The target was the tail completion protein gp17 from Bacillaceae, or possibly one domain of it: MKHIMTAIYQVIDNAHSYKTYQGRASQNGAFPYVVYKLFPVDPTESGRDDYTLEISCWDKGEGTSHGTVVEIAEQVRQSLLDFRLLDEHNLIVATRPSVGYVPDPDELIKRYDVTTTLLTYRR

The starting binder was a nanobody, numbered here sequentially along its chain: QVQLVESGGGLVQAGDSLRLACAASGITLYFYVTGWFRQAPGKEREYIARIGYMDRNIYYADSVKGRYTISRDNAKNTAYLQMNSLKPEDTANYYCAAGKFNLSGSSEEDYKYWGQGTQVTVSS

The two are predicted to dock like this:
Amino acid sequence: MKHIMTAIYQVIDNAHSYKTYQGRASQNGAFPYVVYKLFPVDPTESGRDDYTLEISCWDKGEGTSHGTVVEIAEQVRQSLLDFRLLDEHNLIVATRPSVGYVPDPDELIKRYDVTTTLLTYRR
Amino acid sequence: QVQLVESGGGLVQAGDSLRLACAASGITLYFYVTGWFRQAPGKEREYIARIGYMDRNIYYADSVKGRYTISRDNAKNTAYLQMNSLKPEDTANYYCAAGKFNLSGSSEEDYKYWGQGTQVTVSS
């Protein structure tokens, strides 16, 4: 669904001030950045297609401060709260997003994930 | 390629109404803060109104509050500024702009994309 892909990039990229990547960051990408992945969920009911949206917010730095990466994750979470998009053929809504810290073996890496499900209803 | 194009300006008399439009391409306005600014000759550009992400958080500057209404038609990817009870001091070049979700939207620095402007002239 090309409309959902275009919309989701804009929603995520517009929520924060850093770089947004689909799938994976570039090898030379500067921290902080955001990566998102969209996965189709196997259909369970006719008339609705579900997609898992996984968003990873990344920063790197010394110390105990997670202020920047937490701020990015909160901005992204807010952009998905009560998200609703009516396009020509579909209504797309997001479930309430969850946010979680993801530990990394590299102590300098700060990562928070924002996860939601996009429910696409045919019109 | 992002483009914002204003239209609907013109010459009107005091007390008249005008509706400005801002048509966007290259971005979906629904996901952006959309603002209107104006600039009279020889003056600084003035913030006058904004409508936020998913049509939330509508705000007006005191100078236009109660007379102007901002809106969007998301099917047409177009923002509007309805201007009522126009006064000669409303004479200016009017600009629409689009900015990111979490910026306040009350200053020029918050907006990344700008239109070229449409002239409104109000005669007494």

The site on the target took in a helical face (A7, Q10, V11, D13, N14, A15), the loop after it (H16, S17), S79 on another helix, and a stretch running from loop into strand (L81 to L86). The nanobody approached it with all three of its binding loops, CDR1, CDR2 and CDR3. Every structure and outcome below was computed from a model of the interface, and none was measured.

## Step 1: F31V and Y32W

In the binder's CDR1, F31 lay against target A7, Q10, V11, F83 and L85, with its backbone hydrogen-bonded to N14, while Y32 rested on N14. The F31V/Y32W variant was predicted to be a much stronger binder than the starting design, and became the current lead.

V31 kept the backbone bond but touched only Q10 and V11. W32 stayed on N14 and added a hydrogen bond to Q10. Binder Y53 now reached target V11, while binder F101 lost Q78. The smaller valine may have let the loops settle closer as tryptophan supplied a new polar anchor, but neither mutation was tested alone.

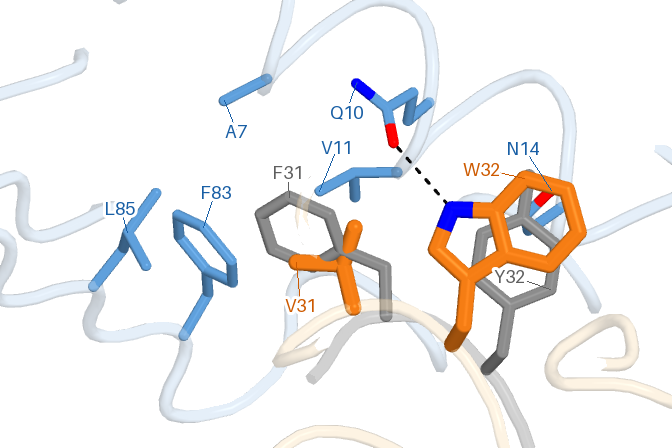
F31V and Y32W near target Q10, V11, N14 and F83, with old side chains in gray, new ones in orange and target residues in blue. Here and below, any dashes link polar atoms that lie close in one sampled model; only those that persist from model to model count as bonds in the text.

## Step 2: I27L and T28S

Binder I27 only grazed target Q10, and its CDR1 neighbor T28 bonded to Q10 through the backbone. Against the current lead, I27L with T28S was at a large disadvantage in predicted binding and was dropped.

The variant had no reliable placement on the target. Serine lacks threonine's methyl group and leucine branches differently from isoleucine, so either might have unsettled the loop.

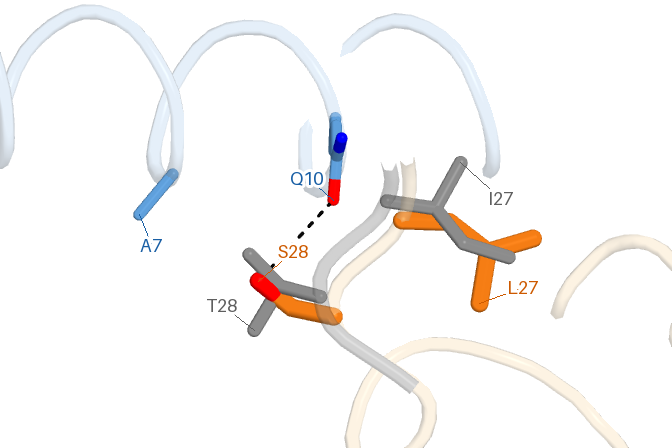
I27L and T28S beside target A7 and Q10.

## Step 3: Y53V

In CDR2, Y53 packed against target V11 and S79 and hydrogen-bonded to the S79 backbone. The computed call on Y53V was much worse, and tyrosine stayed.

No trustworthy complex emerged. Valine is probably too short to bridge the two target helices as the ring did.

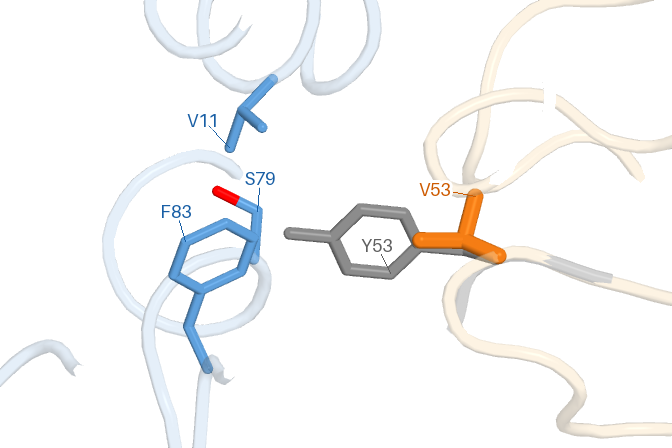
Y53V overlaid on the lead's pose, with target V11, S79 and F83.

## Step 4: T28I

Binder T28 held target Q10 through a backbone hydrogen bond. The T28I variant was modelled as a stronger binder than the current lead and replaced it.

I28 preserved that bond and added packing against A7 and Q10. In CDR3, F101 gained contact with target V11, and N102 gained a backbone bond to N14 and contact with H16. A larger nonpolar side chain seems to have suited the exposed helix surface around the small A7.

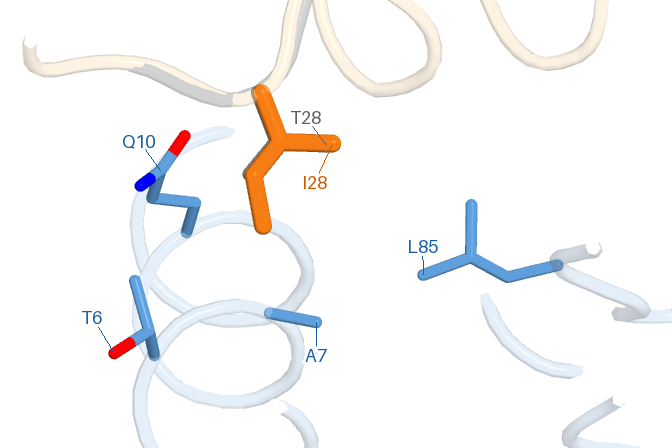
T28I with target T6, A7, Q10 and L85.

## Step 5: I28G

The new I28 sat on target A7 and Q10, its backbone bonded to Q10. Between I28G and the current lead, predicted binding heavily favored the lead, which was retained.

The model could not place the variant with confidence. Glycine offers no side chain for packing, and its flexibility may also have loosened the backbone that met Q10.

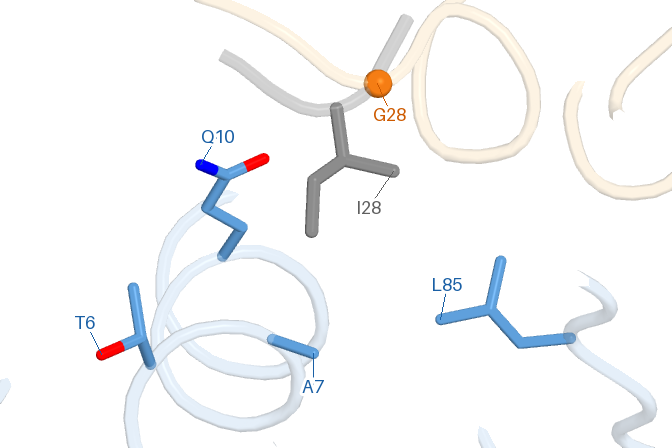
I28G with target T6, A7, Q10 and L85.

## Step 6: R56K

R56, in CDR2, brushed target L81 and D82. For R56K the prediction was no real difference, so the lead kept arginine.

K56 made no lasting contact with the target. The swap preserved the positive charge, and the arginine's glancing contacts had probably contributed little.

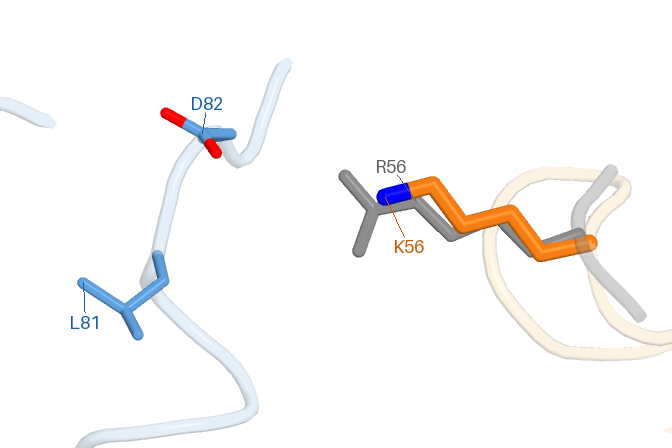
R56K near target L81 and D82.

## Step 7: I27S and K100I

Binder I27 lay at the fringe of target Q10. K100, in CDR3, formed a salt bridge with D13, hydrogen-bonded to its backbone and packed on N14. The I27S/K100I variant was expected to be a far weaker binder than the current lead and was set aside.

Its position on the target was uncertain. Isoleucine cannot pair with the acidic D13, though serine at 27 could also have removed internal support for CDR1. The two effects could not be separated.

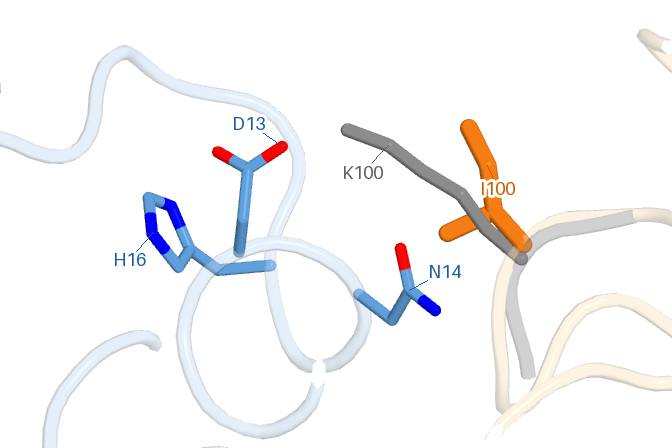
K100I overlaid on the lead's pose, with target D13, N14 and H16.

## Step 8: W32F

Binder W32 hydrogen-bonded to target Q10 and lay against N14. Comparing W32F with the current lead gave the lead a wide predicted advantage, and tryptophan remained.

F32 touched both residues but made no hydrogen bond. Binder Y53 and F101 lost target V11, and K100 lost its salt bridge, despite new bonds from binder G26 to Q10 and from K100 to the H16 backbone. An aromatic ring alone was evidently insufficient: the indole's NH donor and greater size probably helped set the fit of the whole interface.

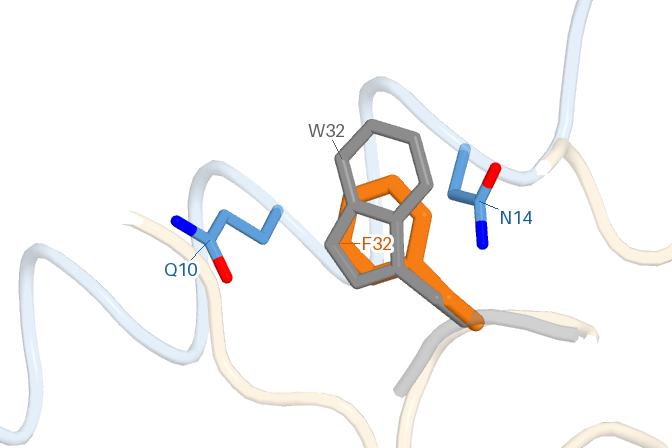
W32F with target Q10 and N14.

## Step 9: Y53Q and M54K

Binder Y53 spanned target V11 and S79, bonding to the S79 backbone, and M54 rested on F83. The modelled verdict on Y53Q with M54K was much worse, and neither was kept.

No dependable pose was found. Putting polar and charged groups against the nonpolar V11 and F83 was a plausible cause, although the share of each mutation was unknown.

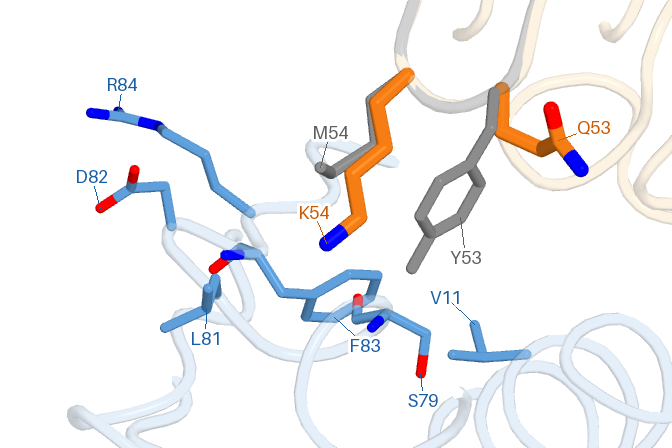
Y53Q and M54K overlaid on the lead's pose, with target V11, S79, F83 and nearby residues.

## Step 10: F101I

In CDR3, F101 covered target V11, N14, A15 and S79. The F101I variant was predicted to be a weaker binder than the current lead and was not adopted.

I101 still touched N14 and A15 and made a backbone bond with N14, but it reached neither V11 nor S79. Nonpolar character alone apparently could not replace a ring broad enough to meet both helices.

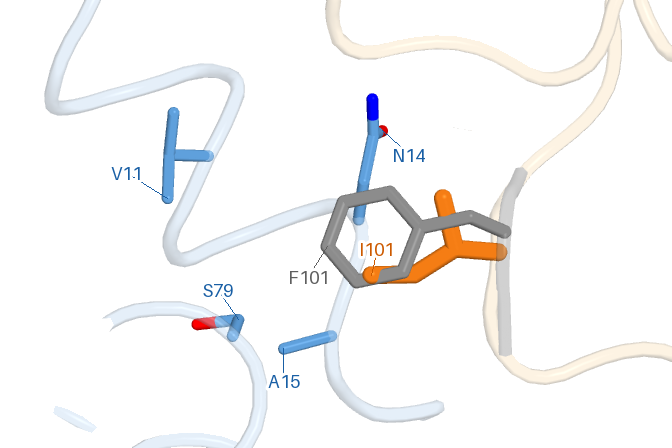
F101I with target V11, N14, A15 and S79.

## Step 11: Y53A

Binder Y53 again began against target V11 and S79, with its bond to the S79 backbone. In computed binding, the current lead held a large advantage over Y53A and stayed in place.

A53 had no persistent target contact. Binder F101 also lost V11 and A15, and K100 lost its bond to the D13 backbone, while CDR1 picked up contacts with R84 and Q10. As with valine, a short side chain probably left a gap, and here the disturbance extended into CDR3.

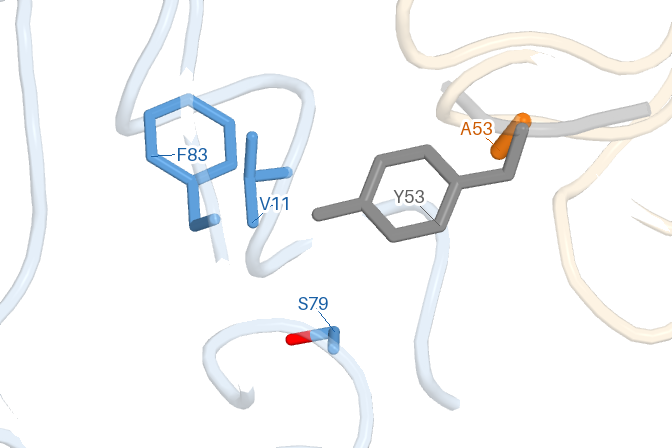
Y53A with target V11, S79 and F83.

## Step 12: Y30L and W32M

In CDR1, Y30 hydrogen-bonded to the backbone of target R84 and packed on L85, while W32 bonded to Q10 and packed on N14. Y30L with W32M was called much worse in the prediction and was discarded.

L30 and M32 kept the packing but lost both hydrogen bonds. Binder V31 lost its bond to N14, and Y53 and F101 left V11, although CDR3 gained bonds to the N14 and H16 backbones. The resemblance to W32F suggested that losing tryptophan could explain much of the result, leaving the importance of Y30 unresolved.

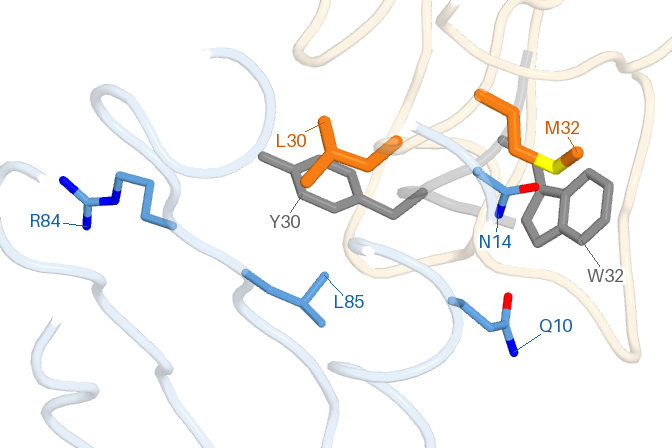
Y30L and W32M with target Q10, N14, R84 and L85.

## Step 13: N102H

N102, in CDR3, made a backbone bond with target N14, touched A15 and H16, and hydrogen-bonded to S17. The N102H variant was computed to be a stronger binder than the current lead and took its place.

H102 retained the N14 bond, packed along A15, H16 and S17, and hydrogen-bonded to the H16 backbone instead of S17. Binder F101 also gained a backbone bond with N14. The imidazole ring probably suited this loop by offering a broader surface while remaining able to hydrogen-bond.

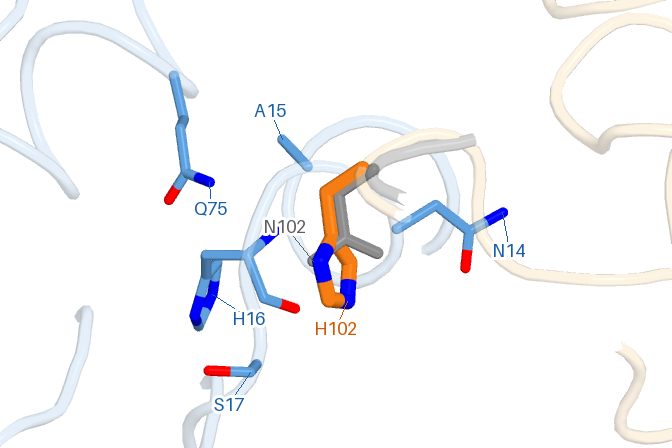
N102H with target N14, A15, H16 and S17.

## Step 14: I28L

Binder I28 now packed on target A7, with its backbone still bonded to Q10. I28L against the current lead was roughly a tie in predicted binding, so isoleucine stayed.

L28 kept the backbone bond and touched L85 instead of A7, while binder V31 regained Q10. One nonpolar contact appeared to substitute for another, suggesting that bulk mattered here more than exact branching.

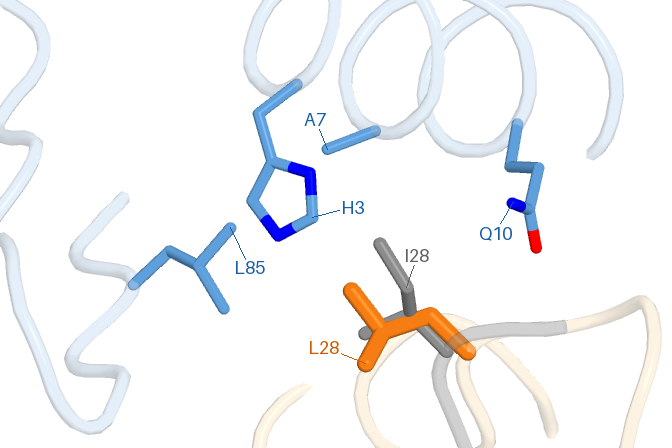
I28L with target H3, A7, Q10 and L85.

## Step 15: V31Q and W32T

Binder V31 touched target V11 and bonded to N14 through its backbone, and W32 engaged Q10 and N14. The computed call on V31Q with W32T was much worse, and the lead was unchanged.

The variant found no convincing pose. Glutamine would set a polar amide beside V11, and threonine has little of tryptophan's reach. Given W32F, the latter change alone might have been enough.

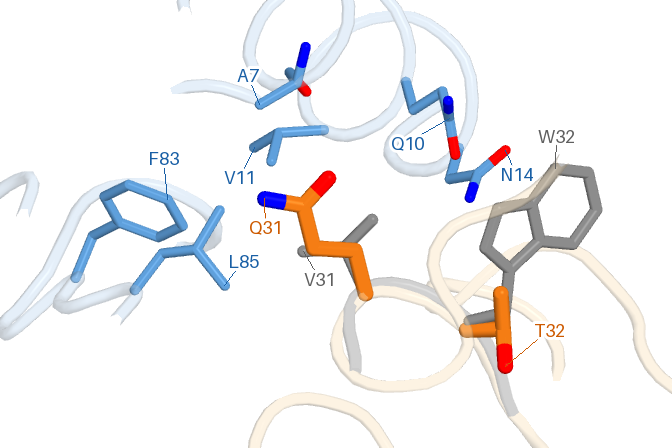
V31Q and W32T overlaid on the lead's pose, with target Q10, V11, N14 and neighboring residues.

## Step 16: V31I

Binder V31 still lay on target V11, its backbone bonded to N14. The V31I variant was predicted to bind about as well as the current lead and was not carried forward.

I31 spread over A7, Q10 and V11 but lost the N14 bond, and binder Y53 gained contact with F83. The added packing may simply have offset the missing bond.

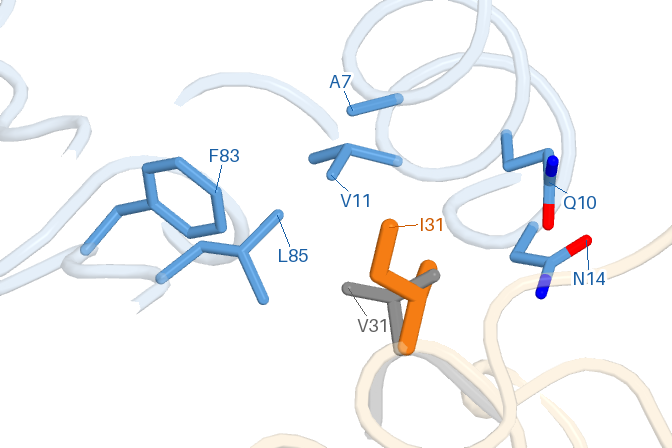
V31I with target A7, Q10, V11 and N14.

## Step 17: Y53F

Binder Y53 packed between target V11 and S79 and hydrogen-bonded to the S79 backbone. Y53F and the current lead came out about even in modelled binding, and tyrosine was retained.

F53 gave up the hydrogen bond, kept V11 and S79, and added F83. Set beside the valine and alanine results, this pointed to the ring as the important feature and the hydroxyl as dispensable.

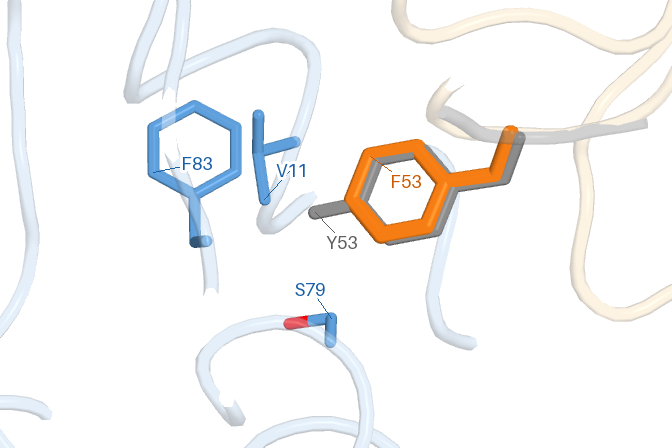
Y53F with target V11, S79 and F83.

## The resulting design

The best design was the lead from step 13, carrying T28I, F31V, Y32W and N102H. Its interface was modelled with confidence, and it was predicted to bind far better than the starting nanobody.

Its sequence was: QVQLVESGGGLVQAGDSLRLACAASGIILYVWVTGWFRQAPGKEREYIARIGYMDRNIYYADSVKGRYTISRDNAKNTAYLQMNSLKPEDTANYYCAAGKFHLSGSSEEDYKYWGQGTQVTVSS

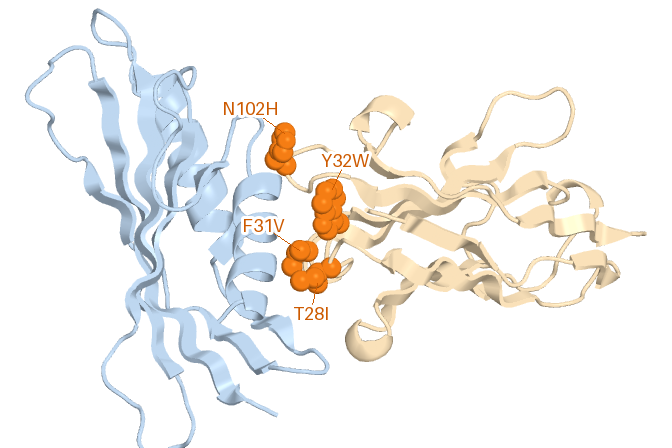
The final complex, with the target in pale blue, the binder in pale orange and the side chains that differ from the start as orange spheres.

## What the target wants

The predictions favored a binder that covered the nonpolar surface at target A7, V11 and A15 while hydrogen-bonding to Q10 and N14. In CDR1, that meant tryptophan at 32, isoleucine or leucine at 28, and valine or isoleucine at 31. Toward target V11 and S79, they favored aromatic rings: tyrosine or phenylalanine at binder 53, and phenylalanine at 101. At 102, histidine was preferred to asparagine against the H16 and S17 loop.

Binder K100 paired with target D13, Y30 met R84 and L85, and M54 lay on F83. These looked worth keeping, as did I27, but each was changed only alongside another residue. At the peripheral position 56, lysine did about as well as arginine.

The changes to avoid, as modelled, were short side chains at 53, glycine at 28, isoleucine at 101 and replacement of W32, even by another aromatic residue such as phenylalanine.